# Swapping residues in an antibody against a bacterial methyltransferase-family protein

The starting design is an antibody Fv that sits across the loops and neighbouring helices of a bacterial methylated-DNA-[protein]-cysteine S-methyltransferase DNA binding domain-containing protein. Every structure and outcome here is computed, and none has been measured.

Target: MPTVSPSIRQKIYALVSRIPEGTVATYGQIAERVGMGPRQVGRALAEMPKGVACPWHRVINARGEVSLRSGSKVAHLKQQRLLEREGVVFRNGRVDLEVYRWHPDV

Starting design: VH: EVQLVESGGDLVKPGGSLKLSCAASGFTFSDYWMSWVRQTPDKRLEWVATIGIESGTTYYPDSVKGRFTISRDNAKNTLYLQMSSLKSEDSAMYYCARPDQELGMVLAYWGQGTLVTVSA VL: DIVMTQSPSSLTVTAGEKVTMSCTSSQSILSSGLGINFLTWYQQKPGQPPKVLIYWASNRYSGVPDRFTGSGSGTDFTLTISSVQAEDLAVYYCQNSYKKRLTFGGGTKLELK

Backbone model:
Amino acid sequence: MPTVSPSIRQKIYALVSRIPEGTVATYGQIAERVGMGPRQVGRALAEMPKGVACPWHRVINARGEVSLRSGSKVAHLKQQRLLEREGVVFRNGRVDLEVYRWHPDV
Amino acid sequence: EVQLVESGGDLVKPGGSLKLSCAASGFTFSDYWMSWVRQTPDKRLEWVATIGIESGTTYYPDSVKGRFTISRDNAKNTLYLQMSSLKSEDSAMYYCARPDQELGMVLAYWGQGTLVTVSA
Amino acid sequence: DIVMTQSPSSLTVTAGEKVTMSCTSSQSILSSGLGINFLTWYQQKPGQPPKVLIYWASNRYSGVPDRFTGSGSGTDFTLTISSVQAEDLAVYYCQNSYKKRLTFGGGTKLELK
Repeated sequence: MPTVSPSIRQKIYALVSRIPEGTVATYGQIAERVGMGPRQVGRALAEMPKGVACPWHRVINARGEVSLRSGSKVAHLKQQRLLEREGVVFRNGRVDLEVYRWHPDV
Repeated sequence: EVQLVESGGDLVKPGGSLKLSCAASGFTFSDYWMSWVRQTPDKRLEWVATIGIESGTTYYPDSVKGRFTISRDNAKNTLYLQMSSLKSEDSAMYYCARPDQELGMVLAYWGQGTLVTVSA
Repeated sequence: DIVMTQSPSSLTVTAGEKVTMSCTSSQSILSSGLGINFLTWYQQKPGQPPKVLIYWASNRYSGVPDRFTGSGSGTDFTLTISSVQAEDLAVYYCQNSYKKRLTFGGGTKLELK
């Protein structure tokens, strides 16, 4: 099973740290910009060491849903609450990406 | 109970500066976005500024962008609005407002306001 | 920015009458994905700050009487008061909050004869 290298992890964390408060990005958006697959992005975020100050909660799936982090101590309700604190509105566990999606460099 | 108390409104001359404060209590101030909304003498409501949980996350309408700066001091539970290059059209009652966080920018809590008058 | 237009600018009515006022937006403020209109109605009584009546176009905020009803979608919205009472004398504002930029309508002033 291929692991995500330390240098790739750092690129993912650096890009995710640029997502502004109150906006979200999809795993695919992050993956495209770092040259990886969305599953590898999800894995890097799920395996993020404790104490890393990265706004992982701002990364959601392409359907506008929060995802449970495999092996994580964080439930999907915690991710939703973090986003709600930032003014992201949920209905039936989803956000509208047309309203909240991050559009870097545009 | 949520309380928001604005202060610092005054009479100033055009081109002048003024800093407004809003003292917050009854909630965890650092967890909430905060806004300034003004009401002009003709009773129109105009959004002026919003600040996120992170102090660098700010939003302004074009009418005040570059002249007004919203900021917060979470240790003092205080929101600020620094106003410069004031014009007569900036004369208004300035309200501090906090959203109901689950509803988006639905401004559920308002202070009583502080009056700013810009007159020669 | 999205322009919010309210009409009429004022109404004078008798207690117990049904009143309707409108708010239109220059662009749709509906999230079709969520079925949410980012439209809030506020009531402002003399000498007081605004108070939320209706959020997401049609949901009453906590403590708001049943006589207040919000309706509409997309660009056309209505606030209805089914039987006006003396304490309803106020200015009513609609507010857009689509994509974190807030704009308010010009208000509808309700007066009682």

Numbering is sequential along each chain. Antibody residues are marked heavy or light, and the others belong to the target.

The heavy chain gathers around E21, R85 and E86. CDR-L1 lies along the loop running from V89 to D96, while CDR-L3 touches G22 and V99. Each round builds on the current lead, initially this design, and is compared with it.

## Round 1: light L34N and I36Q

Light L34N with I36Q is predicted to impair binding severely. In CDR-L1, the leucine packs against R91, R94, V95 and D96, and the isoleucine against R91. With amides in their place, no reliable pose emerges. This patch may need nonpolar cover, though neither swap can be blamed individually.

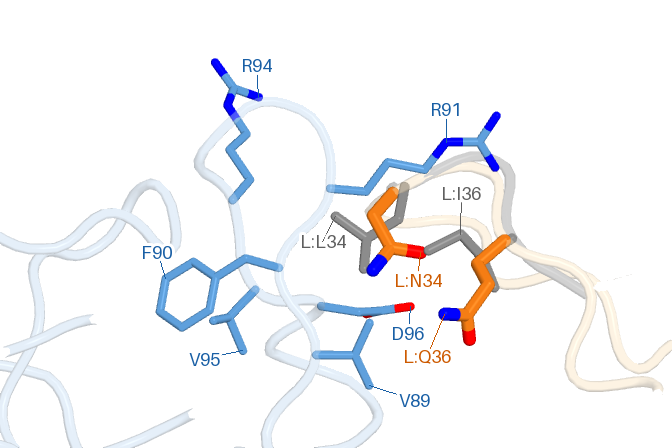
Light L34N and I36Q near R91, R94, V95 and D96, with old side chains gray, new ones orange and target residues blue. Dashes in these pictures mark polar contacts in a single prediction; some don't hold up in repeat predictions, and the text doesn't count them.

## Round 2: heavy W33Y and light S31R

Pairing heavy W33Y with light S31R brings a large predicted loss of binding. Heavy W33, in CDR-H1, hydrogen-bonds to E21 and rests on E21 and E86. Light S31, in CDR-L1, hydrogen-bonds to D96. Arginine might seem a natural partner for aspartate, but could be too long here. The variant has no dependable pose to check.

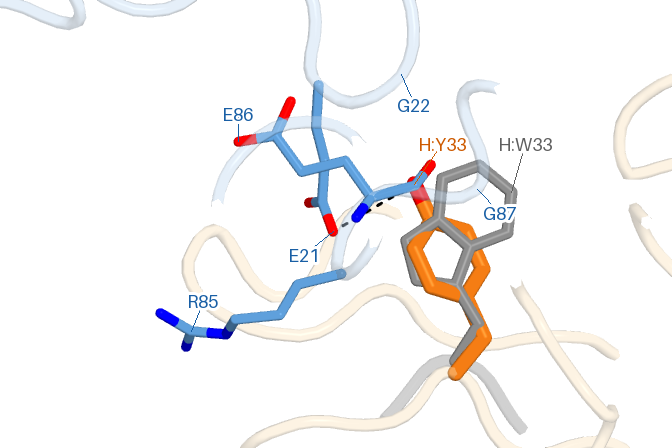
Heavy W33Y beside E21 and E86.

## Round 3: heavy E102K and light L34V

Heavy E102K plus light L34V is predicted to improve binding. In CDR-H3, a glutamate close to the like-charged E84 becomes a lysine that packs against it, plausibly relieving repulsion. The valine loses touch with R91 but still covers R94, V95 and D96. The pair shares the credit, and both swaps enter the current lead.

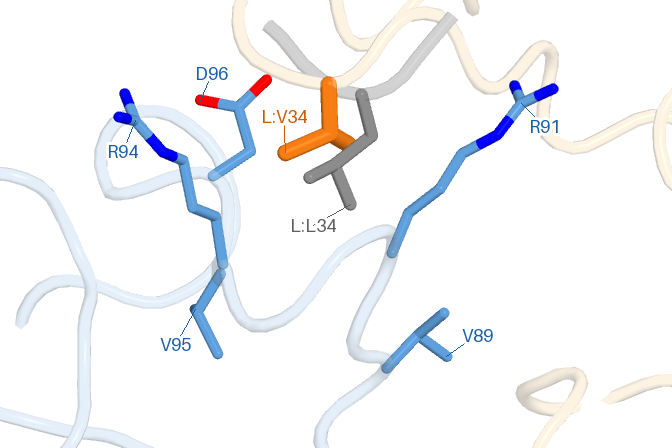
Light L34V among R91, R94, V95 and D96.

## Round 4: heavy D31N

Heavy D31N leaves predicted binding about the same. The CDR-H1 aspartate forms a salt bridge with R85, whereas the neutral asparagine only grazes it. That bridge appears dispensable, but with nothing gained the aspartate stays.

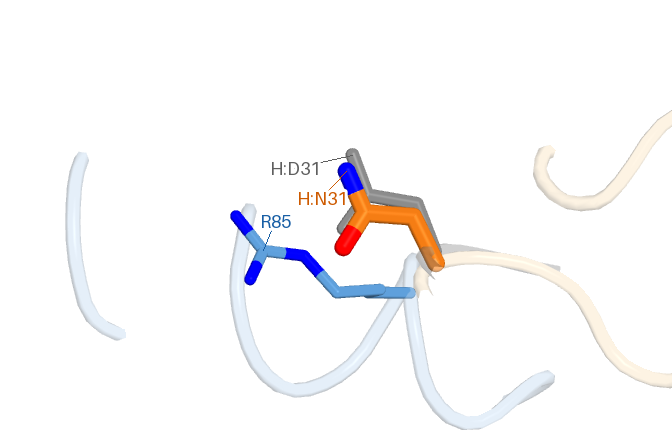
Heavy D31N next to R85.

## Round 5: heavy D31N and light G33Y

With heavy D31N and light G33Y together, predicted binding hardly moves. The R85 salt bridge goes again. In CDR-L1, the glycine's backbone hydrogen bond to D96 gives way to a tyrosine that bonds to the R63 backbone and packs on R63, R94 and D96. The wider reach brings no net benefit.

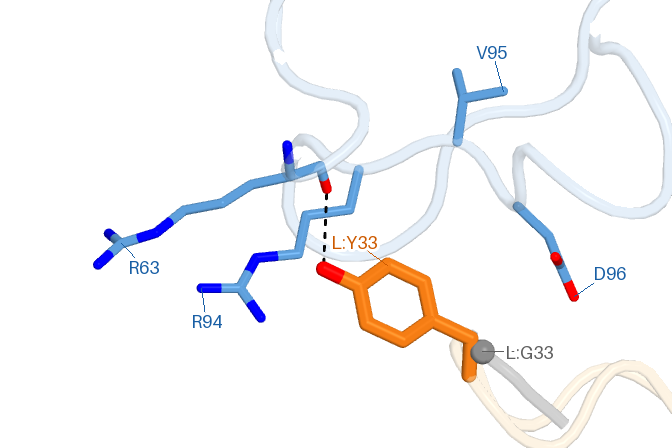
Light G33Y with R63, R94 and D96.

## Round 6: light I36L and K100I

The light I36L and K100I pair is predicted to impair binding. Leucine packs on R91 as isoleucine does. In CDR-L3, however, lysine's hydrogen bond to the G22 backbone disappears, and its nonpolar replacement finds no lasting contact. That looks the likelier cost, even though heavy W33 now touches G22.

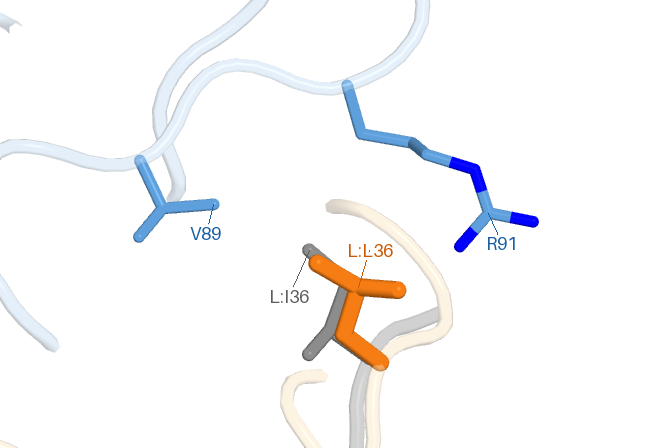
Light I36L near V89 and R91.

## Round 7: light G35R

Light G35R makes no real difference to predicted binding. This CDR-L1 position hydrogen-bonds to R91 through its backbone, which arginine can do as well as glycine. The long side chain adds no contact.

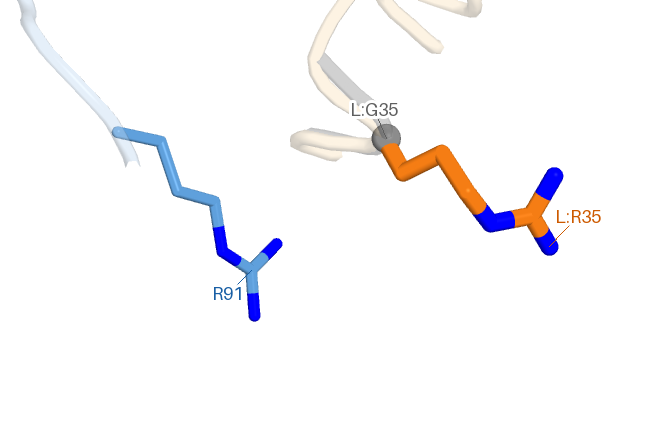
Light G35R beside R91.

## Round 8: heavy W33F and light K99Y

After heavy W33F and light K99Y, predicted binding holds level. Phenylalanine keeps the packing on E21 and E86 but cannot donate a side-chain hydrogen bond. In CDR-L3, tyrosine lies against Y100 where lysine lay against V99. Light F38 picks up V89 and light K100 loses its G22 bond, so gains and losses may cancel.

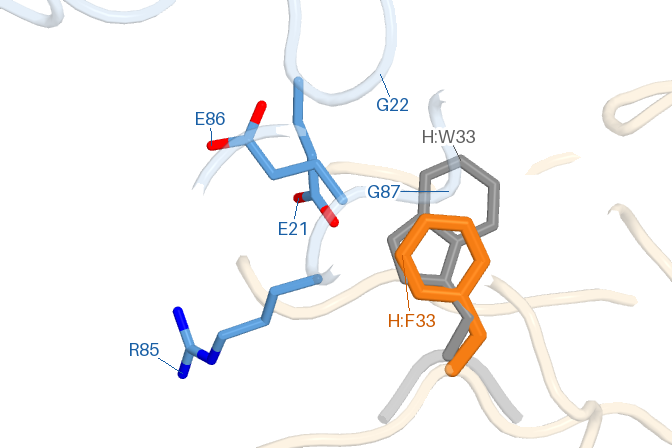
Heavy W33F near E21 and E86.

## Round 9: light S31D and Y98S

Light S31D combined with Y98S is predicted to impair binding sharply, leaving no trustworthy pose. The first swap puts a negative charge where serine bonds to D96, and the second removes a CDR-L3 ring from V99. Repulsion, lost packing or both could be responsible.

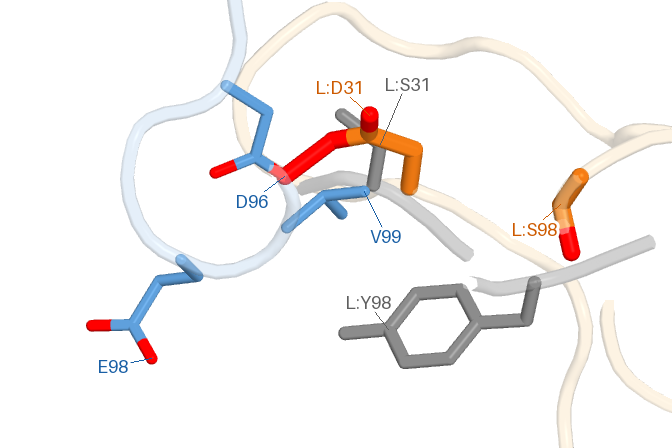
Light S31D and Y98S around D96, E98 and V99.

## Round 10: heavy E54S and light Y98F

For heavy E54S with light Y98F, predicted binding is essentially unchanged. The CDR-H2 glutamate has a mixed role, forming a salt bridge with R58 while pressing against the like-charged E21. Serine gives up both and keeps the backbone hydrogen bond to E21, perhaps an even trade. Phenylalanine still packs on V99.

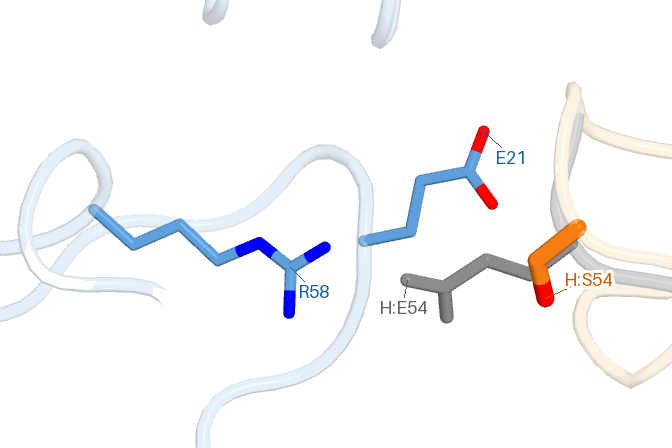
Heavy E54S with E21 and R58.

## Round 11: heavy E54P and K102F

Heavy E54P and K102F are together predicted to impair binding. Proline packs on E21 and E86 but, lacking a backbone NH, loses the hydrogen bond to E21, as well as the R58 bridge. Heavy S55 bonds to E21 instead, and heavy W33 shifts toward R85 and G87. Phenylalanine still touches E84, without lysine's complementary charge.

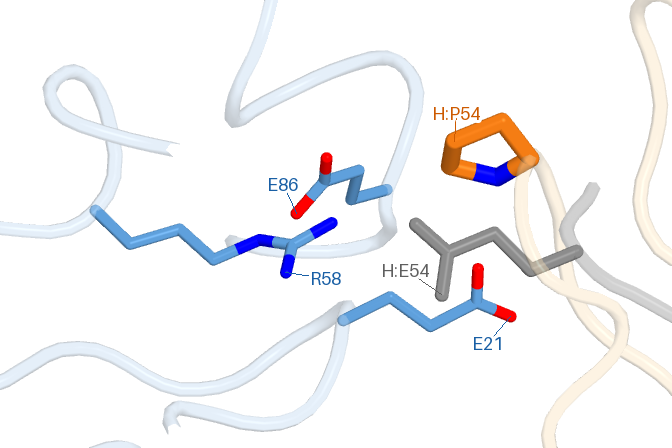
Heavy E54P near E21, R58 and E86.

## Round 12: heavy E54W and K102F

Heavy E54W alongside K102F also weakens predicted binding. Tryptophan loses the R58 bridge but keeps the backbone bond and packing with E21, so a broken backbone bond cannot explain both setbacks. The shared K102F is a suspect, although neither round isolates it.

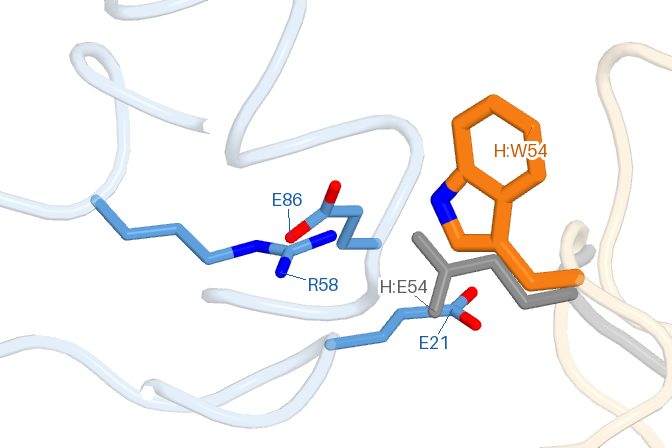
Heavy E54W near E21, R58 and E86.

## Round 13: heavy W33Y and I53N

Heavy W33Y with I53N has little effect on predicted binding. Tyrosine trades the hydrogen bond to E21 for one to the E86 backbone. In CDR-H2, asparagine keeps isoleucine's contacts with E21 and R85 and adds a bond to the R85 backbone. New bonds may merely repay the cost of displacing water. Since W33Y is tolerated here, suspicion for round 2 falls on light S31R.

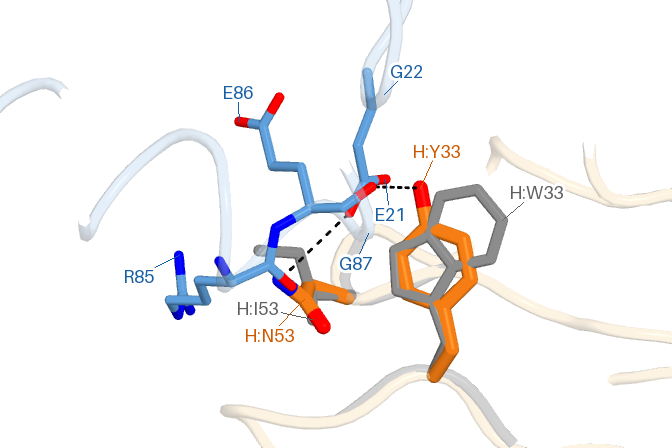
Heavy W33Y and I53N around E21, R85 and E86.

## Round 14: heavy D31N and light S31N

Combining heavy D31N and light S31N is predicted to impair binding badly, and no convincing pose remains. Heavy D31N was harmless alone, which points to the light-chain swap. Positive, negative and neutral replacements for light S31 have all accompanied large losses, suggesting that D96 needs a small hydroxyl partner here.

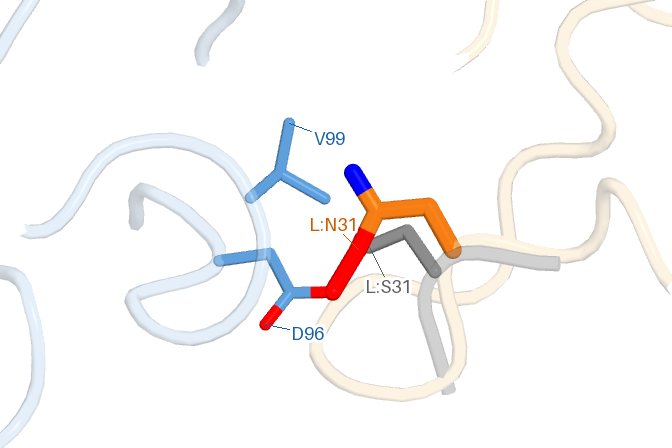
Light S31N near D96 and V99.

## Round 15: light F38Y

Light F38Y is predicted to improve binding. In the current lead this CDR-L1 ring packs on V99, and tyrosine keeps that contact while hydrogen-bonding to D96 and packing against it. Light S32 and Y98 gain bonds to E98, although light S31, G33 and V34 give up some contact with D96 and V95. The added hydroxyl probably suits a spot where a carboxylate borders a nonpolar surface. The swap joins the current lead.

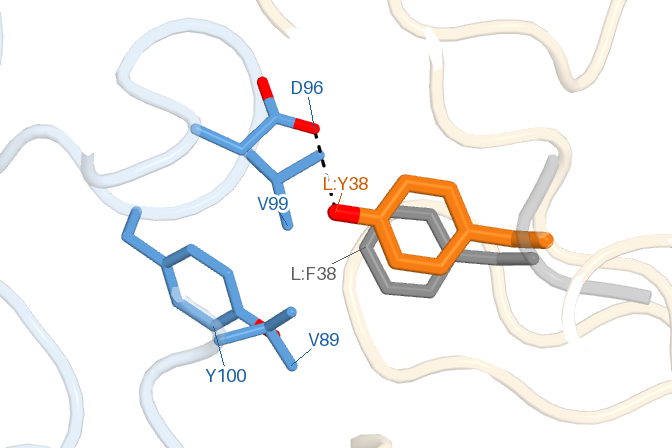
Light F38Y with D96 and V99.

## Round 16: heavy W33L and E54G

Heavy W33L plus E54G is predicted to improve binding, and both swaps are kept. Leucine packs only on E86, giving up tryptophan's hydrogen bonds and its contact with E21. Glycine retains the backbone bond to E21 while shedding the like charge and the R58 bridge. Serine removed that charge without a gain, so the two smaller residues may simply fit better together. The contacts alone do not explain the result.

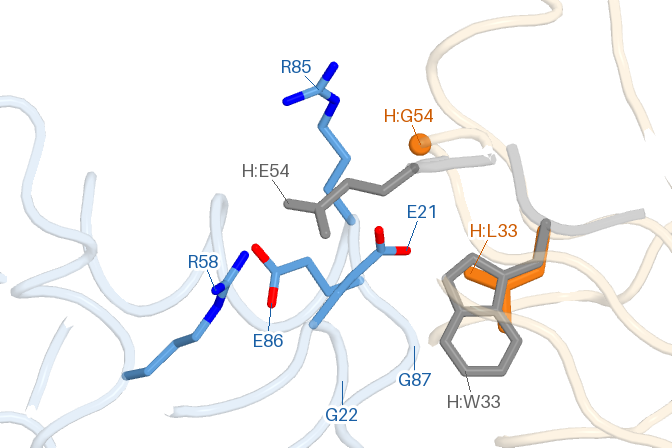
Heavy W33L and E54G around E21, R58 and E86.

## The resulting design

The best design carries heavy W33L, E54G and E102K with light L34V and F38Y. It is predicted to bind far better than the start, with moderate confidence in the modelled interface.

Final design: VH: EVQLVESGGDLVKPGGSLKLSCAASGFTFSDYLMSWVRQTPDKRLEWVATIGIGSGTTYYPDSVKGRFTISRDNAKNTLYLQMSSLKSEDSAMYYCARPDQKLGMVLAYWGQGTLVTVSA VL: DIVMTQSPSSLTVTAGEKVTMSCTSSQSILSSGVGINYLTWYQQKPGQPPKVLIYWASNRYSGVPDRFTGSGSGTDFTLTISSVQAEDLAVYYCQNSYKKRLTFGGGTKLELK

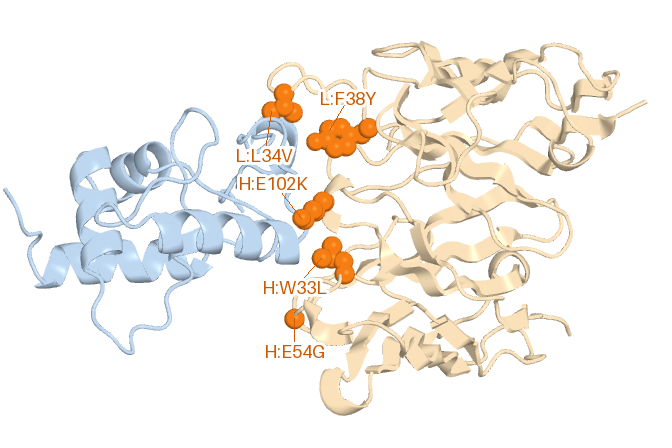
The whole final complex, with the target pale blue, the binder pale orange and side chains that differ from the start as orange spheres.

## What this target wants

On the light chain, the predictions favor hydroxyls facing D96 and E98: serine at 31 and tyrosine at 38. They also favor nonpolar side chains at light 34 and 36 along the R91 to D96 loop, an aromatic ring at light 98 over V99, and lysine at light 100 reaching G22.

On the heavy chain, they favor backbone hydrogen bonds from 53 and 54 to E21, leucine at 33 paired with glycine at 54, and lysine at 102 opposite E84. The R85 salt bridge appears optional.

The predictions argue most strongly against replacing light S31 or putting amides at both light 34 and 36. They also disfavor phenylalanine at heavy 102 combined with proline or tryptophan at heavy 54. Extra reach and extra hydrogen bonds do not by themselves raise predicted binding.